A proline sits at the start of one of the target's helices, offering a nonpolar ring between a loop and a stretch of largely hydrophobic surface. The target is a GOLPH3/VPS74 family protein from Aestuariivirga sp., and its partner here is a helical minibinder of 75 residues. All structures and outcomes below come from prediction, with no binding measured.

Target sequence: MMTVPEQLLLLTLDTETGEFLKLPEAYNRAAFAGAALMELALAGRIDSDLDRVWVVDPAVTGDAALDPVLSAMSAAGAPSNVERFVEKLVPLGAAVREAALNALLARGALERSEHKTLFRKPRTSFALQDRASLAGLKEALRAVLLGTAMPEPRDVCIMTLAKTCNLMDRVIPPEDSRKALDRLEAFSKTELIGQTVRRYLYLYERDIAQS

Starting binder: EEEEEEFEEQFSRVISFVLLLLLVFFDDNDDAIEIIEFLLLLLIARGSRRQRRFFSKLLEKVREKKERRRRRRRR

The proline is target P153, covered by F11, V14 and I15 of the binder's first helix. The binder's second helix lies against target V156, M159, T160 and F187. Every mutation is in the binder, and each mutant is compared with the reference, the best design so far, which is initially the starting sequence.

S56P is predicted to be neutral. Binder S56, in the third helix, has no lasting contact with the target, and the proline only grazes target Y200. The pose shifts, with binder F7 reaching target P153 as I15 leaves it, and gains and losses may offset each other. The mutation is not kept.

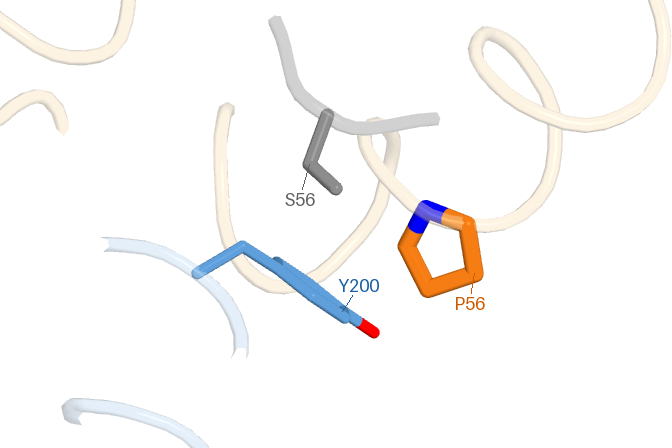
S56P near target Y200, with the old binder laid onto the new pose; in close-ups the old side chain is gray, the new one orange and target residues blue. Dashes in these pictures mark polar contacts in a single prediction; the discussion ignores those that don't recur across predictions.

D27Y+S56V is expected to be a weaker binder. Neither original residue holds a steady contact, and the mutant cannot be placed reliably, so the contacts leave the decline unexplained.

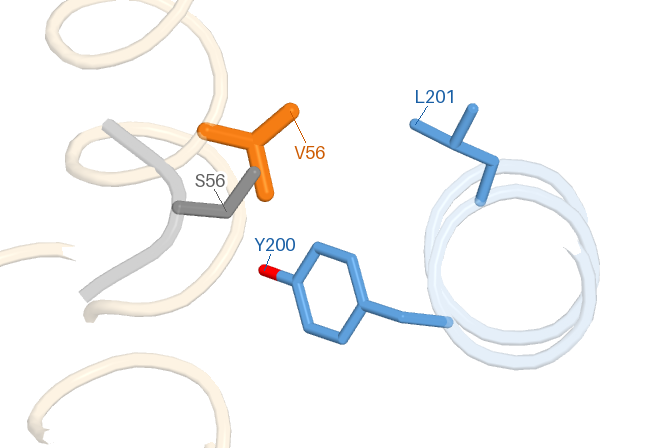
S56V overlaid on the earlier pose, beside target Y200 and L201.

With R49I, predicted affinity decreases. Binder R49, in the third helix, also lacks a regular partner on the target, and the mutant's pose is uncertain. Lying outside the modelled contacts evidently does not make a position free to change.

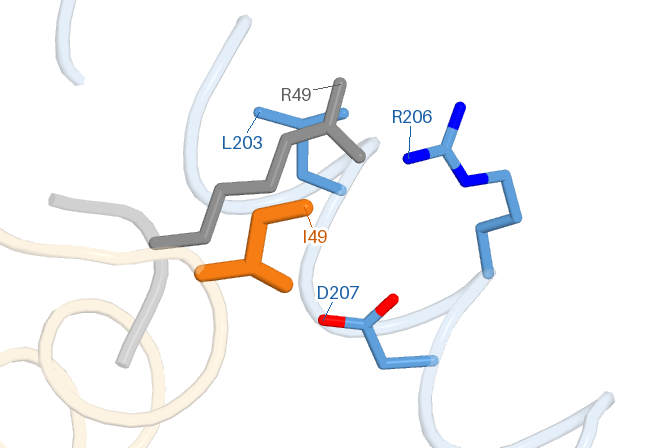
R49I overlaid on the earlier pose, with target L203, R206 and D207.

I15W+L42W is expected to reduce affinity sharply. In the reference, binder I15 rests on target P153 and binder L42 on target F187; the mutant has no dependable pose. Tryptophan preserves hydrophobicity but is much larger and flatter, so a poor fit at either position is plausible.

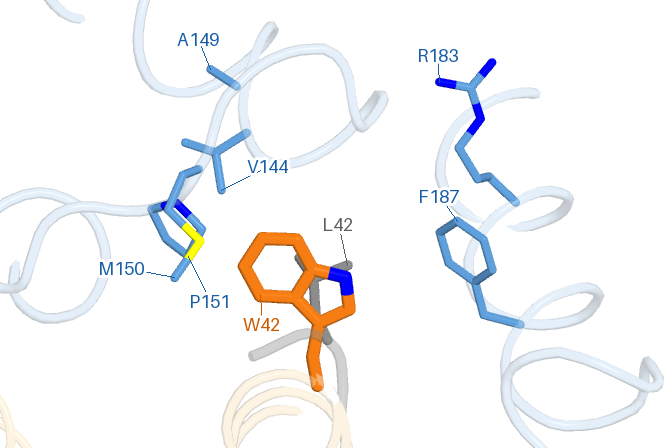
L42W among target V144, M150, P151, R183 and F187.

F17S+L39Y is far inferior by the score. Binder F17 spreads over target A41 and the strand residues I46, D47, S48 and V53, while binder L39 meets target V156 and M159. No convincing pose survives. Serine probably leaves the first patch uncovered, and tyrosine may crowd the second, but the effects cannot be separated.

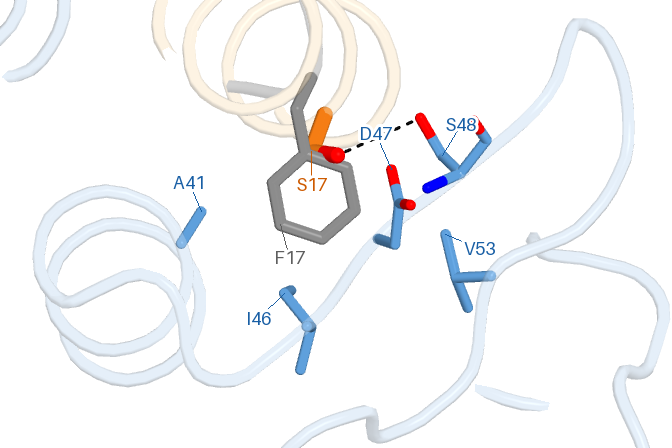
F17S facing target A41, I46, D47, S48 and V53.

For I15Q+I36V, predicted affinity decreases steeply. The original isoleucines lie on target P153 and T160, respectively, and the mutant finds no settled placement. Glutamine brings a polar amide to a nonpolar contact, and valine shortens the reach toward T160; either could contribute.

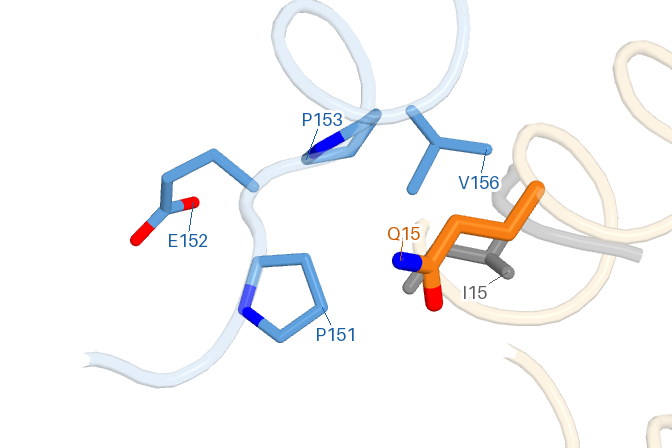
I15Q beside target P151, E152, P153 and V156.

F17Y+N29D is expected to leave affinity about unchanged. Binder Y17 retains most of the phenylalanine's packing, loses target V53, and hydrogen-bonds to the backbone of target I46 and D47. In the binder's loop, residue 29 trades a hydrogen bond with target Y27 for one with target T164, and the pose shifts. Extra hydrogen bonds need not bring a net gain, since polar groups give up water to form them. The starting design remains the reference.

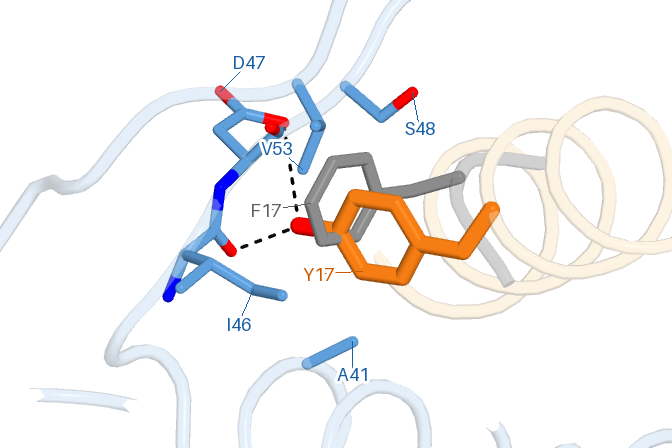
F17Y against target A41, I46, D47, S48 and V53.

The mutant F25E+R52D is predicted to be deleterious. Binder F25 lies across target A33, G34, L37, V86 and V90, whereas binder R52 has no stable contact. The mutant's placement is unresolved. Burying a carboxylate on that nonpolar patch is a likely cost, although the charge reversal at 52 may also matter.

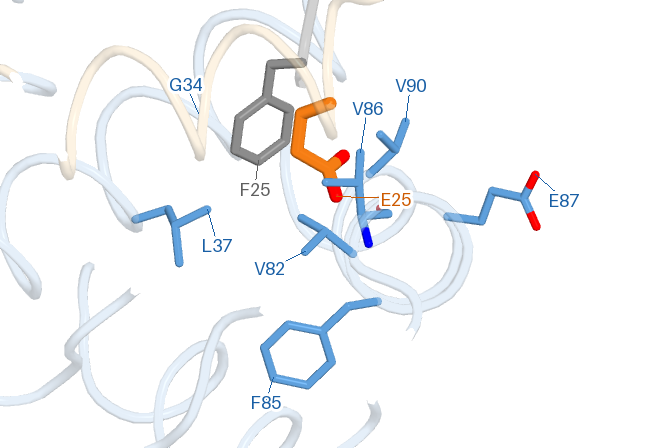
F25E overlaid on the earlier pose, near target G34, L37, V86 and V90.

L19M+K57H is inferior by the score. Binder L19 touches target V156, and binder K57 has no consistent partner. Methionine is more flexible than leucine and may pack less firmly, but without a trustworthy pose for the mutant the cause stays open.

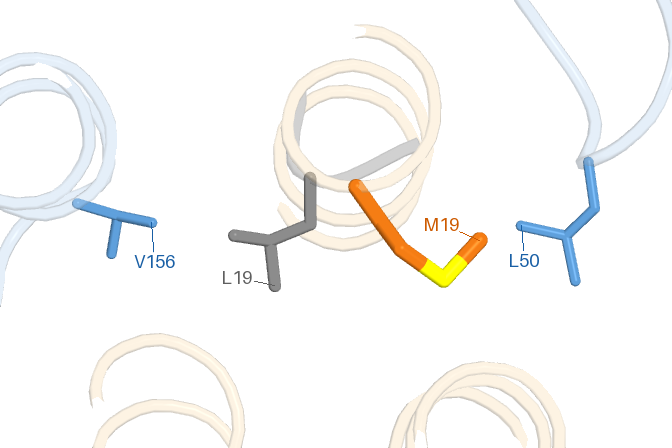
L19M with target L50 and V156.

F26I+S56V is expected to reduce affinity. From the loop after the first helix, binder F26 reaches target A30, A31, L161 and T164, a span that isoleucine may be too short to cover. The mutant lacks a reliable pose, and S56V, also present in an earlier unfavorable pair, could share responsibility.

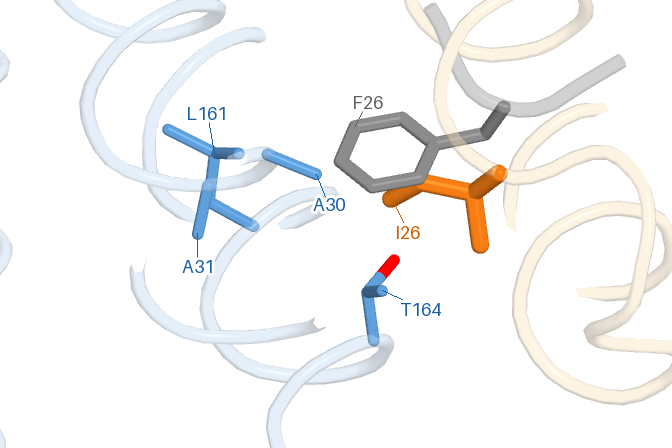
F26I among target A30, A31, L161 and T164.

I15K is expected to be a weaker binder. The isoleucine's packing on target P153 gives way to an ill-defined pose, and here the change at 15 stands alone. Together with the tryptophan and glutamine mutants, it suggests a preference for a compact hydrophobic side chain.

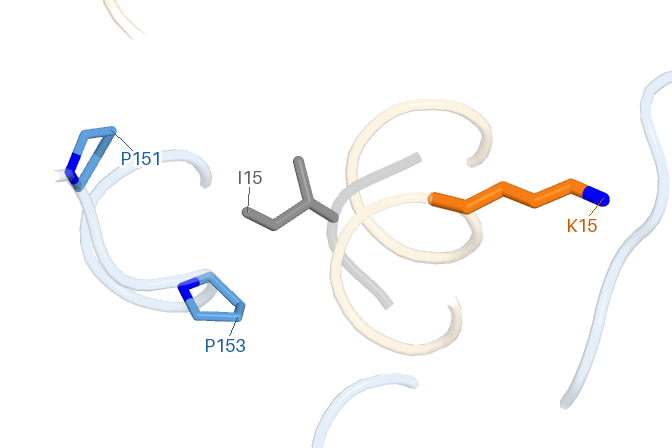
I15K overlaid on the earlier pose, next to target P151 and P153.

With R46L, predicted affinity hardly changes. Binder R46, in the second helix, packs against target G147 and hydrogen-bonds to its backbone, but lies near the like charge of target R183. Leucine contacts target M150 instead. Relief from repulsion and new packing may balance the lost bond, and the mutation is not adopted.

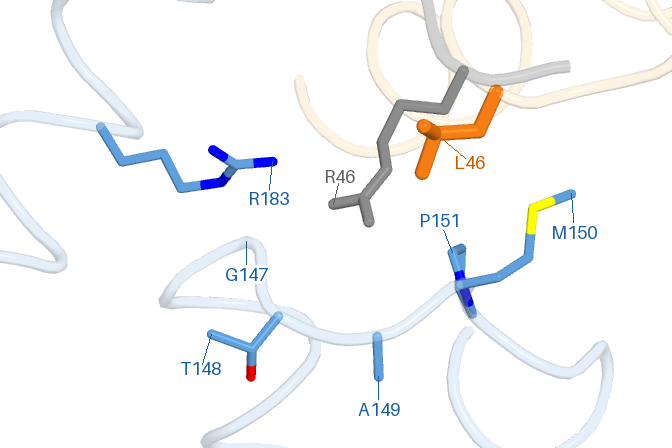
R46L near target G147, M150, P151 and R183.

V14K is expected to enhance affinity greatly. Binder V14 contacts only target P153; lysine keeps that contact, extends to target L42 and hydrogen-bonds to its backbone. The likely advantage is a long hydrocarbon stem that packs while its amino group reaches a carbonyl. The pose also shifts: binder V18 and L22 gain target V156, and binder L21 gains target M38, while F17, V24 and F26 lose some packing. This reseating may supply part of the benefit. The mutant becomes the reference.

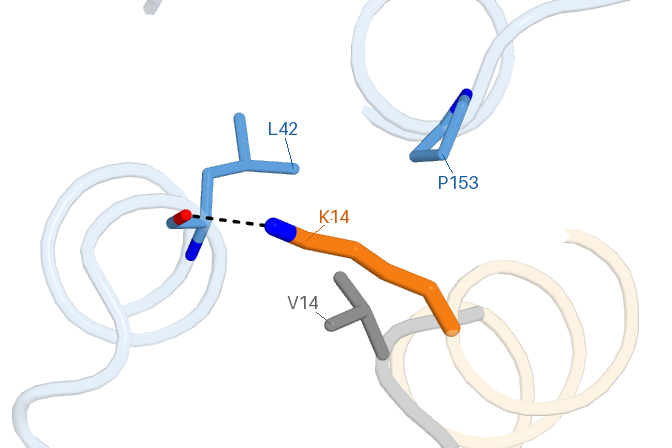
V14K with target L42 and P153.

Against this reference, L39R+K61E is predicted to be strongly deleterious. Binder L39 lies on target V156 and binder K61, from the third helix, on target L50; the mutant cannot be positioned with confidence. Arginine would bring charge into a hydrophobic contact, and glutamate offers less hydrocarbon for packing than lysine.

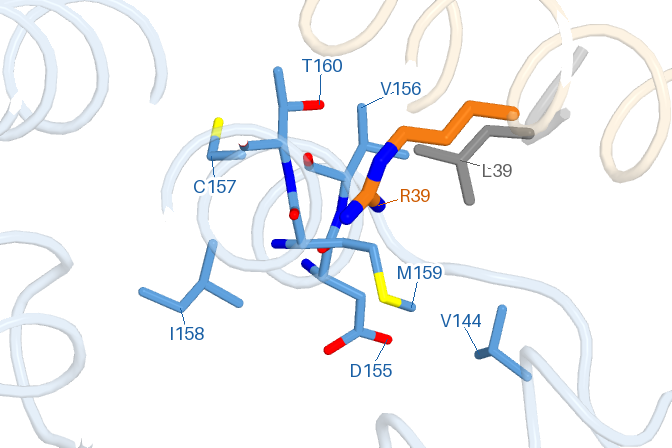
L39R overlaid on the earlier pose, among target V144, D155, V156, M159 and T160.

F25L+K61E is expected to be a much weaker binder. Leucine at 25 keeps target G34 and V86 but gives up A33 and L37, and binder E61 scarcely reaches target L50. The pose moves, and binder L22 loses target V156. The lost coverage suggests that hydrophobicity alone is insufficient at 25, though K61E, common to this mutant and the previous one, may account for much of both declines.

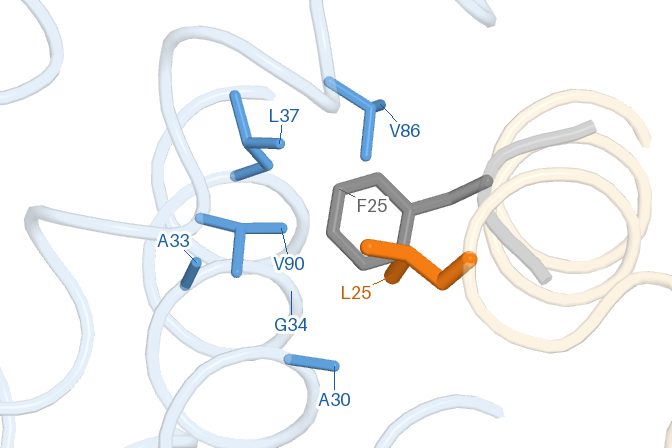
F25L against target A33, G34, L37, V86 and V90.

With F11Y+R46Q, predicted affinity increases. Binder residue 11 moves from target E152 and P153 to M150 and P151, where tyrosine hydrogen-bonds to the P151 backbone. Binder Q46 preserves packing on target G147 and M150 but drops the arginine's bonds to the backbone of target V144 and G147. Binder V18 also gains target M38. The tyrosine's new bond and the removal of charge at 46 are both plausible contributors, neither tested alone on this reference. Both mutations are carried forward.

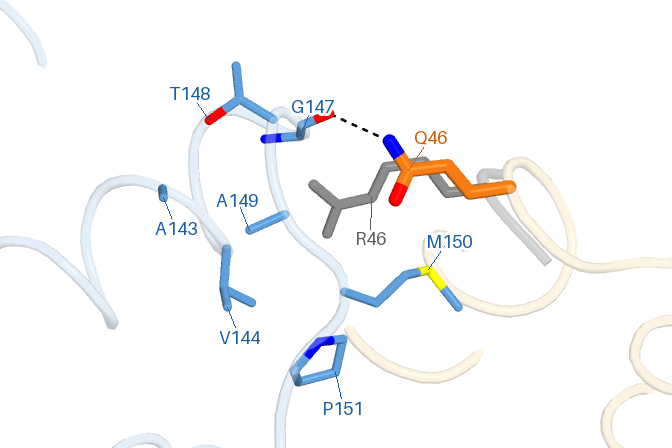
R46Q beside target V144, G147, M150 and P151.

S16R+L58I is superior by the score. Neither position, in the binder's first and third helices respectively, contacts the target steadily before or after, and binder L41 loses its contact with target E191. The interface does not explain the gain, though an effect on the binder's own fold is conceivable. Both mutations are kept.

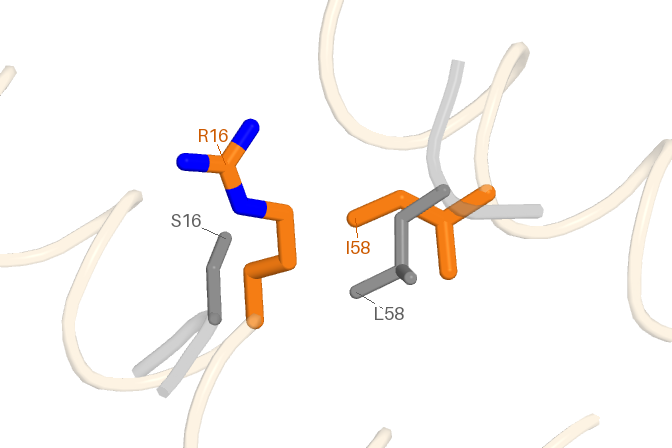
S16R+L58I, with no target residue close enough to be drawn.

The best design overall is therefore F11Y+V14K+S16R+R46Q+L58I. It is expected to be a much stronger binder than the starting design, and its interface is modelled with confidence.

Final binder: EEEEEEFEEQYSRKIRFVLLLLLVFFDDNDDAIEIIEFLLLLLIAQGSRRQRRFFSKILEKVREKKERRRRRRRR

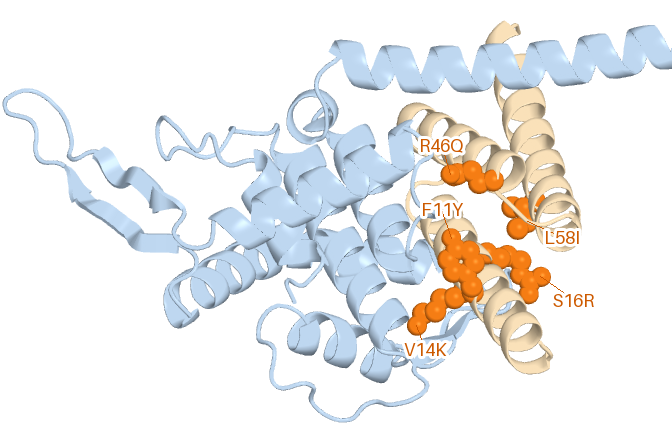
The final complex, with the target pale blue, the binder pale orange and the side chains that differ from the start as orange spheres.

The predictions favor a hydrophobic center with polar groups at its margins. On the binder's first helix and the following loop, that means aromatic rings at 17, 25 and 26, facing the target patches around A41, L37 and L161, with V18, L19, L21 and L22 covering target L37, M38 and V156. On the second helix, I35, I36 and L39 cover target V156, M159 and T160, while D31 and E34 form salt bridges with target K163. Much of this picture rests on modelled contacts and paired mutations.

The clearest preferences surround target P153, where isoleucine is favored at binder position 15 and lysine at 14. In the final model K14 still packs on the proline, although its hydrogen bond to target L42 no longer appears. Tyrosine at 11 and glutamine at 46 are favored together along the target's G147 to P151 loop, as is the unexplained pairing of R16 with I58. The predictions discourage lysine at 15 and isoleucine at 49. Less certainly, they argue against shrinking the aromatic side chains, enlarging or adding polarity to the aliphatic contacts at 15, 39 and 42, and placing glutamate at 61.